The target was the bacterial phosphohistidine phosphatase SixA.

Target sequence: MDLILWRHAEAEPGDEGLPDIERALTPKGQKQAKRMGQWLDSQLPESCRILVSPAVRTVQTAEGLGRKYKTVPALAPGAEAAAILKAANWPASKETVVIVGHQPTLGQVAALLLAGEELDWEMKKAGAWWFVQREPEEPVTLKAVMSADLVVK

Starting nanobody, numbered sequentially along the chain: EVQLVESGGGLVQAGGSLRLSCAASGFTSSIGFTDWYRQAPGKQRVVVASIFKSGSIFYSNSVKGRFTISRDNAKNTVYLQMNSLKPEDTAVYYCAADAPSSRDGPMYFYWGQGTQVTVSS

The two are predicted to dock like this:
Amino acid sequence: MDLILWRHAEAEPGDEGLPDIERALTPKGQKQAKRMGQWLDSQLPESCRILVSPAVRTVQTAEGLGRKYKTVPALAPGAEAAAILKAANWPASKETVVIVGHQPTLGQVAALLLAGEELDWEMKKAGAWWFVQREPEEPVTLKAVMSADLVVK
Amino acid sequence: EVQLVESGGGLVQAGGSLRLSCAASGFTSSIGFTDWYRQAPGKQRVVVASIFKSGSIFYSNSVKGRFTISRDNAKNTVYLQMNSLKPEDTAVYYCAADAPSSRDGPMYFYWGQGTQVTVSS
């Protein structure tokens, strides 16, 4: 199974009266999402499950990929690492899964998969971490870490 | 040699109970998390309950309130207490664990052999 953890791109800071879940991407964040989305689309198989937090910033990030996706309330800000793994059916899913979500949860999932502990590993805004566990007898591996500033200008 | 061995499966009438056990042996480092999966005929294997090293617990919506996952660290055993069983719970149940092969080694996902649970109407 392949699992991609994709952090939402740069979002506007909160202001008084604006619910956190409604914070939108900045213009820079929209460029980040387009760059990462183009790279992801070039690497992903045609058949994959794209699961997105219902927050505006994660939905706008996922739009940069240009593929059909599903919003999943369990992935909302404040989700636990367990909720991410459960939504993905890790490692038993037959399809590649992309999760568009938030820190610190995505960094905690990364640490759990590679080190067996829920640590607050840093993941860049718009960054994507790509995990693989192909066969039961093979180790969990990190195939790639990509950030928007490394994608072709 | 790392092994996960499930036991406690069988035939039970709807509304009944079963307790599955997953005995772990050969692990030299702590387990990151332990899962119960199930696979119904013609379906993919799906997680139904998880217990993490931190003590965090997760249940699928289909089993929440009926199943209870627990751990006995002294016996290196994880349990799944299944109450109010339904015909839809009929499946092969697998224990699985995310753990390193050695203290500084890579993480692996280990599977047990599975145990059959059949719930008759």

All structures and binding effects described here were computed rather than measured.

The first variant was M107F, in CDR3. The methionine lay against target L113, L114, A115 and G116, where a helix runs into a loop, and its backbone hydrogen-bonded to that of target V140. The swap was predicted to make the nanobody bind far worse than the starting design, which remained the baseline. No reliable binding mode emerged, so I can only suggest that a rigid ring suited this surface less well than a flexible chain.

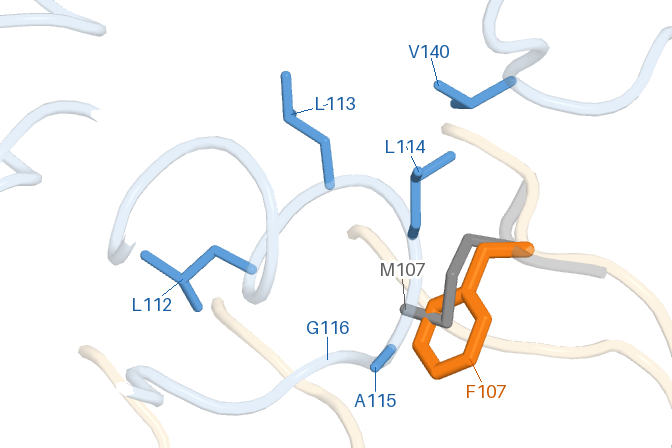
M107F beside target L112 to G116 and V140, with the old side chain gray, the new one orange and target residues blue. Here and below, any dashes link polar atoms that lie close in one sampled model; a bond that most other predictions lack is treated as absent in the text.

Next door, P106M replaced a proline that rested on target P139. The predicted outcome was an improvement, and the swap entered the baseline. Methionine touched the same P139, while framework V46 lost contact with target N89. The contacts hardly explain the gain, though a more pliable CDR3 may have helped.

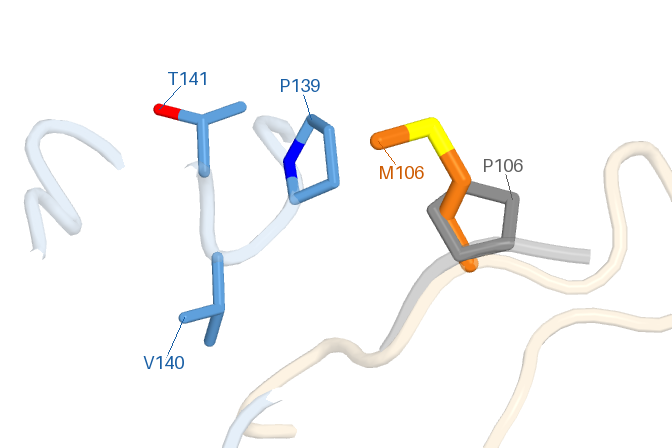
P106M beside target P139, V140 and T141.

F58E put an acid in CDR2, where the phenylalanine leaned on target K86. This variant's predicted affinity sank below the baseline. The glutamate formed a salt bridge with K86 and touched target A82, but an exposed charge pair probably could not repay the loss of a ring lying along the lysine's hydrocarbon stem.

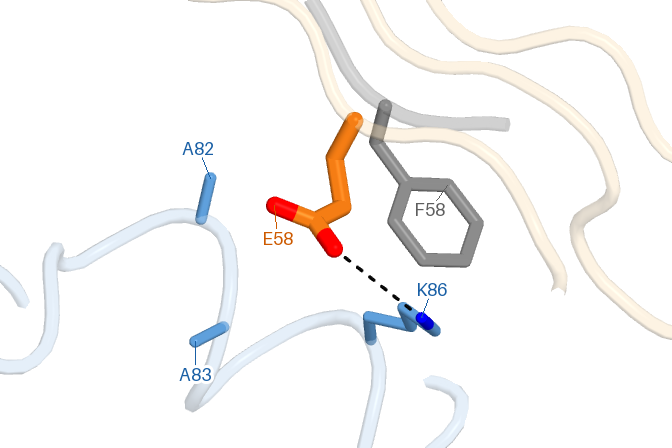
F58E with target A82, A83 and K86.

F52W enlarged a CDR2 ring that sat among target A82, L85, K86 and L112, all helical residues. It made the modelled binding worse. Tryptophan kept the other contacts but traded K86 for target E118, and binder F58 reached target E80. The larger ring may have sat less snugly between the helices.

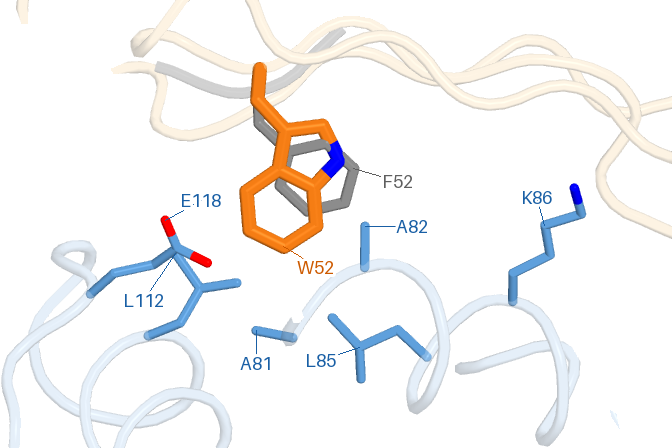
F52W among target A82, L85, K86, L112 and E118.

With F58I, the ring against target K86 became a branched aliphatic chain. The computed result was a decline. Isoleucine touched both A82 and K86 on the target, so hydrophobic contact alone was apparently insufficient, and the flat aromatic face may have mattered.

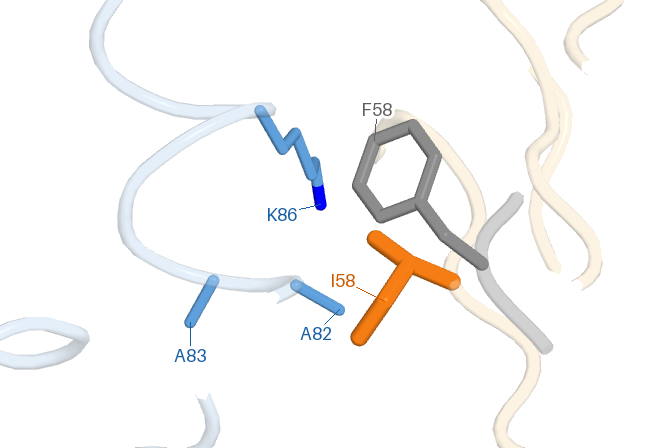
F58I next to target A82, A83 and K86.

M107W placed an indole where methionine covered target L113 through G116. Affinity was expected to fall below the baseline. Tryptophan kept the backbone pairing with target V140 and hydrogen-bonded to the backbone of target L114, while binder V46 regained target N89. It no longer reached L113, however, which suggested that methionine's fit there was worth more than the added bond.

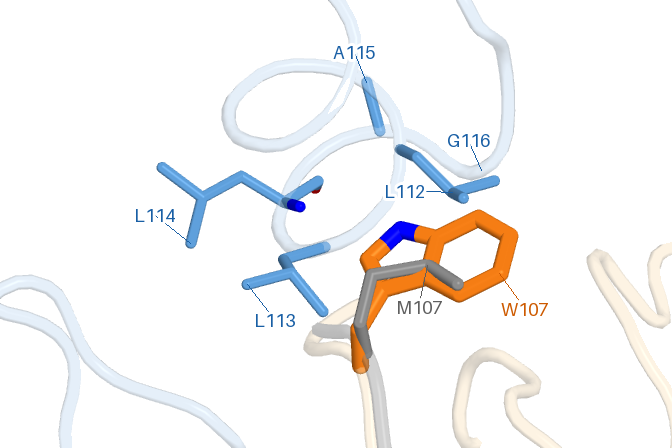
M107W against target L112 to G116.

F109L trimmed the CDR3 side chain lying on target P91. The swap made predicted binding far worse, and the nanobody could no longer be placed with confidence. Aromatic rings stack well on proline, and leucine plausibly removed such an anchor, although no dependable structure was available to show it.

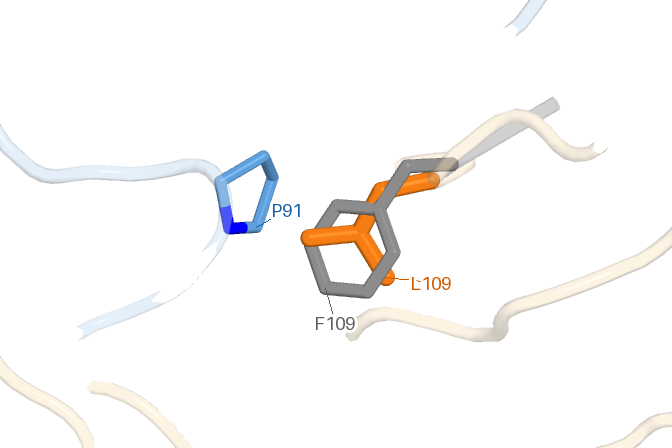
F109L near target P91, with the variant laid onto the earlier design's pose.

P100R changed a CDR3 proline that had no consistent contact with the target. Binding improved in the prediction, and the baseline became P100R+P106M. Arginine reached target A115, lying against it and hydrogen-bonding to its backbone. Helix ends often expose carbonyl oxygens, which would suit a long, positively charged donor.

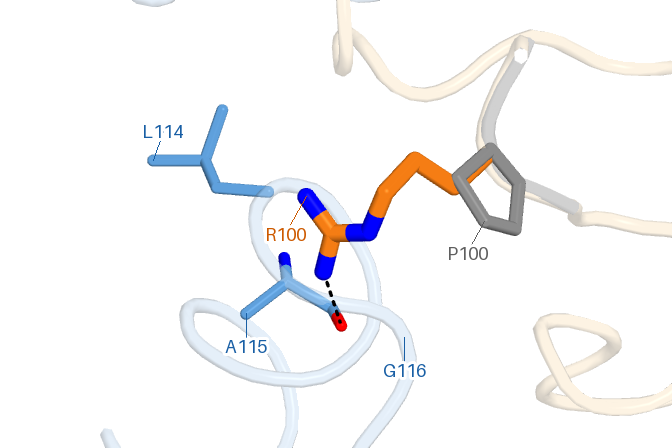
P100R beside target L114, A115 and G116.

M107F was then tried on this baseline, where the methionine nestled against target V140 as well as L113 through G116. The variant's computed affinity dropped. The ring kept the backbone bond to V140 but lost the packing against L113 and V140, and binder R100 lost its bond to target A115. Framework R45 and V47 gained backbone bonds to target N89, apparently too little to offset a poorer CDR3 fit.

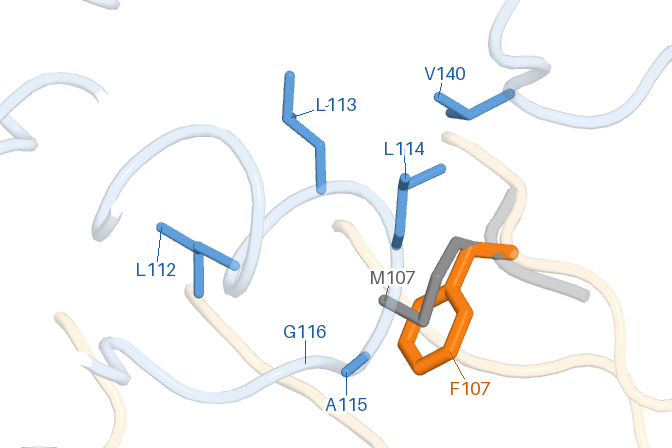
M107F with target L112 to G116 and V140.

R100V shortened the arginine that reached target A115. It was predicted to make binding far worse, and no trustworthy complex emerged. Losing that contact seems only part of the reason, since proline had managed without it. A beta-branched residue may also have disturbed the loop's shape.

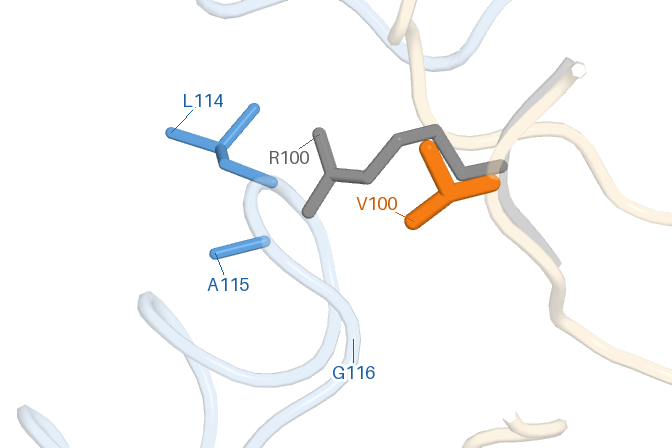
R100V near target L114, A115 and G116, with the variant superposed on the earlier design's pose.

In CDR1, G32H added a side chain where glycine only grazed target L112 and G116. The modelled outcome was a steep decline. Histidine touched G116 and hydrogen-bonded to its backbone, and the framework gained bonds to target N89 and K94, but binder M107 stopped packing against target V140. The extra bulk may have shifted CDR3 from its seat.

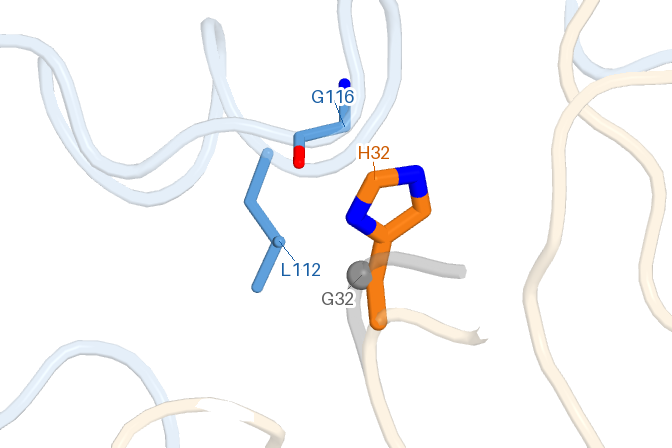
G32H beside target L112 and G116.

F33E introduced a charge where a CDR1 ring covered target L85 and L112. Predicted affinity fell far below the baseline. The nanobody adopted a different pose, with the glutamate forming salt bridges to target K34 and R35. I read this as the leucine patch rejecting a carboxylate, which is costly to bury.

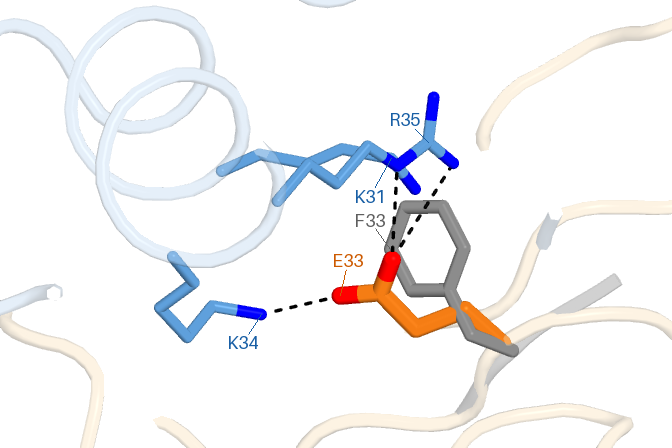
F33E with target K31, K34 and R35, the old binder laid onto the new pose.

F58L exchanged the ring on target K86 for leucine, and it made computed binding worse. Leucine touched target A82 and K86, but K86 lost its salt bridge to binder D35, its hydrogen bond to binder S50 and its contact with binder F52. New framework bonds to target N89 and K94 did not compensate. Like glutamate and isoleucine, leucine probably supported the lysine less well than a flat ring.

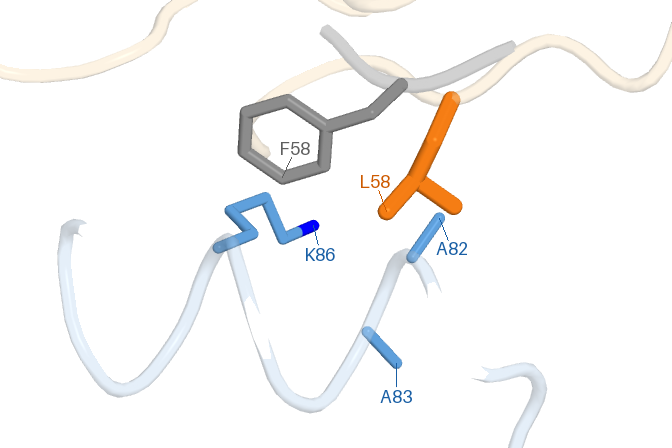
F58L against target A82, A83 and K86.

S54Y enlarged a CDR2 serine that just brushed target E118. The predicted result was a decline. Tyrosine hydrogen-bonded to target E117, which also gained a salt bridge with binder K53, while framework W111 came off target P136. Polar gains on an exposed loop may have been worth little in competition with water.

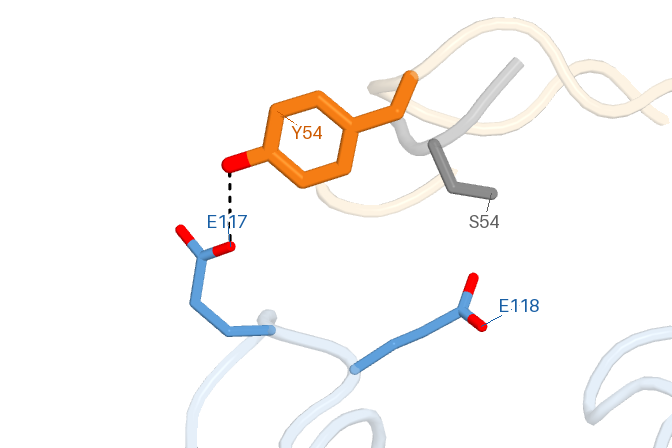
S54Y beside target E117 and E118.

F33V put a smaller hydrophobe in place of the ring on target L85 and L112. This variant's expected affinity sank far below the baseline. Valine made no lasting target contact, and binder D35, S50 and F52 all let go of target K86, despite gains elsewhere at target A81 and N89. Taken with F33E, this suggested that the position needed reach as well as nonpolar character.

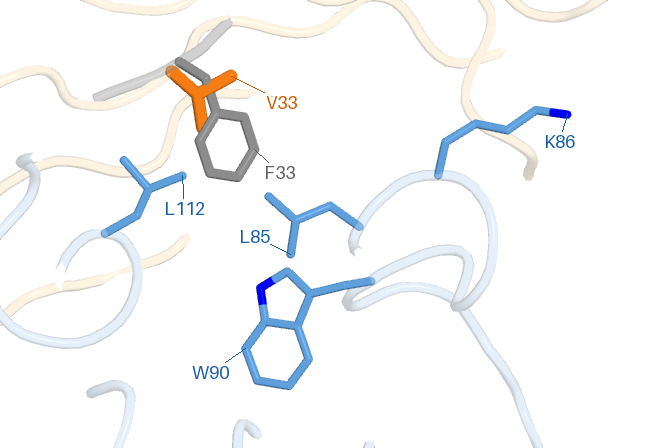
F33V among target L85, K86, W90 and L112.

D98F replaced a CDR3 aspartate that scarcely reached target L112. It was predicted to make the nanobody bind better, and it joined P100R+P106M in the baseline. The ring settled against target L113 and V140. Binder R100 lost its bond to target A115, and framework Y37 and Q44 lost packing against target A92 and K94, respectively. Covering nonpolar surface with a ring in place of a charge probably outweighed those losses.

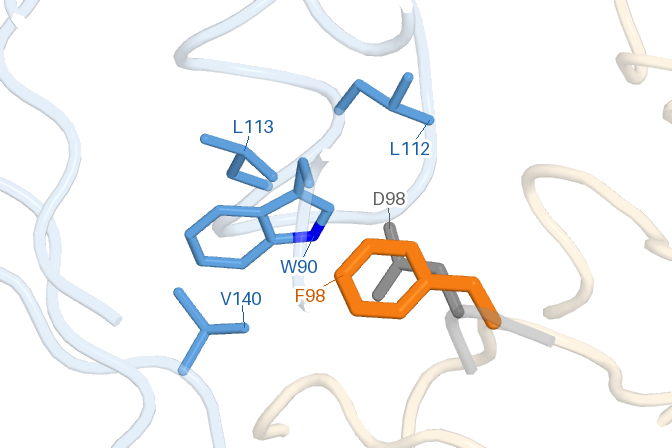
D98F among target W90, L112, L113 and V140.

With F98 in place, M107F again removed the methionine spanning target L113 through G116 and V140. The computed outcome was a large decline. The backbone bond to V140 survived, but packing against L113 and V140 went, even as the framework regained contacts with target W90, A92 and K94. An aromatic ring evidently could not follow this surface as methionine did.

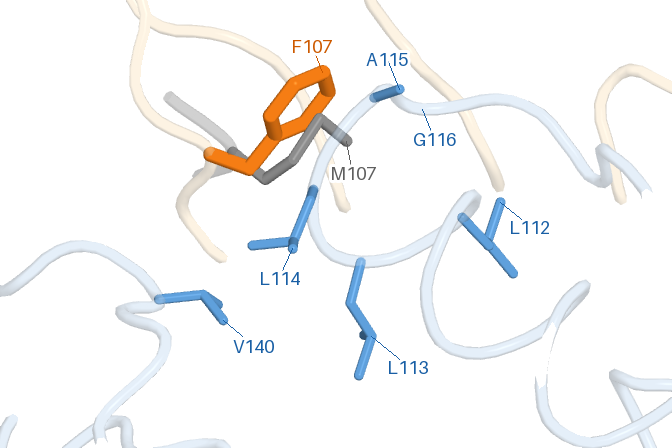
M107F alongside target L112 to G116 and V140.

F98Y added a hydroxyl to the ring lying on target L113 and V140. Predicted affinity dropped below the baseline. Tyrosine kept those contacts and hydrogen-bonded to the L113 backbone, and binder R100 recovered its bond to target A115. Binder M107, however, lost its packing against L113 and V140, so accommodating the hydroxyl may have cost the methionine its fit.

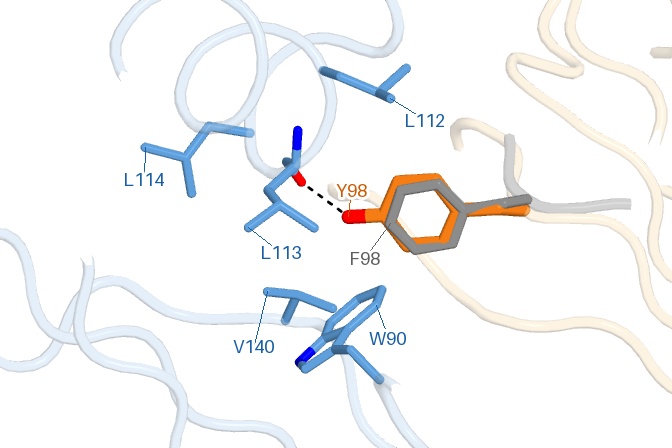
F98Y among target W90, L112, L113, L114 and V140.

The best design overall was D98F+P100R+P106M, predicted to bind far better than the start, with a confidently modelled interface.

Its sequence: EVQLVESGGGLVQAGGSLRLSCAASGFTSSIGFTDWYRQAPGKQRVVVASIFKSGSIFYSNSVKGRFTISRDNAKNTVYLQMNSLKPEDTAVYYCAAFARSSRDGMMYFYWGQGTQVTVSS

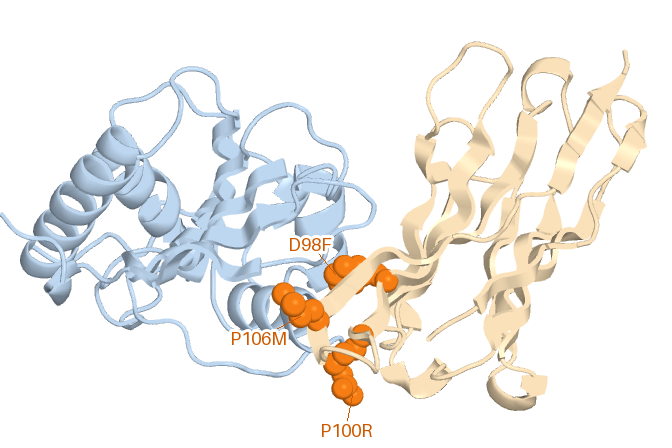
The whole final complex, with the target pale blue, the binder pale orange and side chains that differ from the start as orange spheres.

For this face of SixA, the predictions favored well-fitted hydrophobic contact. Target L113 and V140 were best served by phenylalanine at binder position 98 and flexible methionine at 107, whose backbone also paired with V140. The binder's other phenylalanines were worth keeping: F33 on target L85 and L112, F52 between the helices, F109 on target W90 and P91, and F58 along target K86, whose charged tip was met by binder D35 and S50. Methionine was preferred to proline at binder 106, against target P139. Arginine was the best residue tried at binder 100, although its bond to target A115 did not persist in the final model.

The predictions disfavored aromatic rings at binder 107, added bulk at 32, 52 or 54, acidic or smaller side chains at 33 and 58, leucine at 109 and a hydroxyl on the ring at 98. Extra hydrogen bonds and salt bridges generally failed to pay when they came at the expense of the central packing.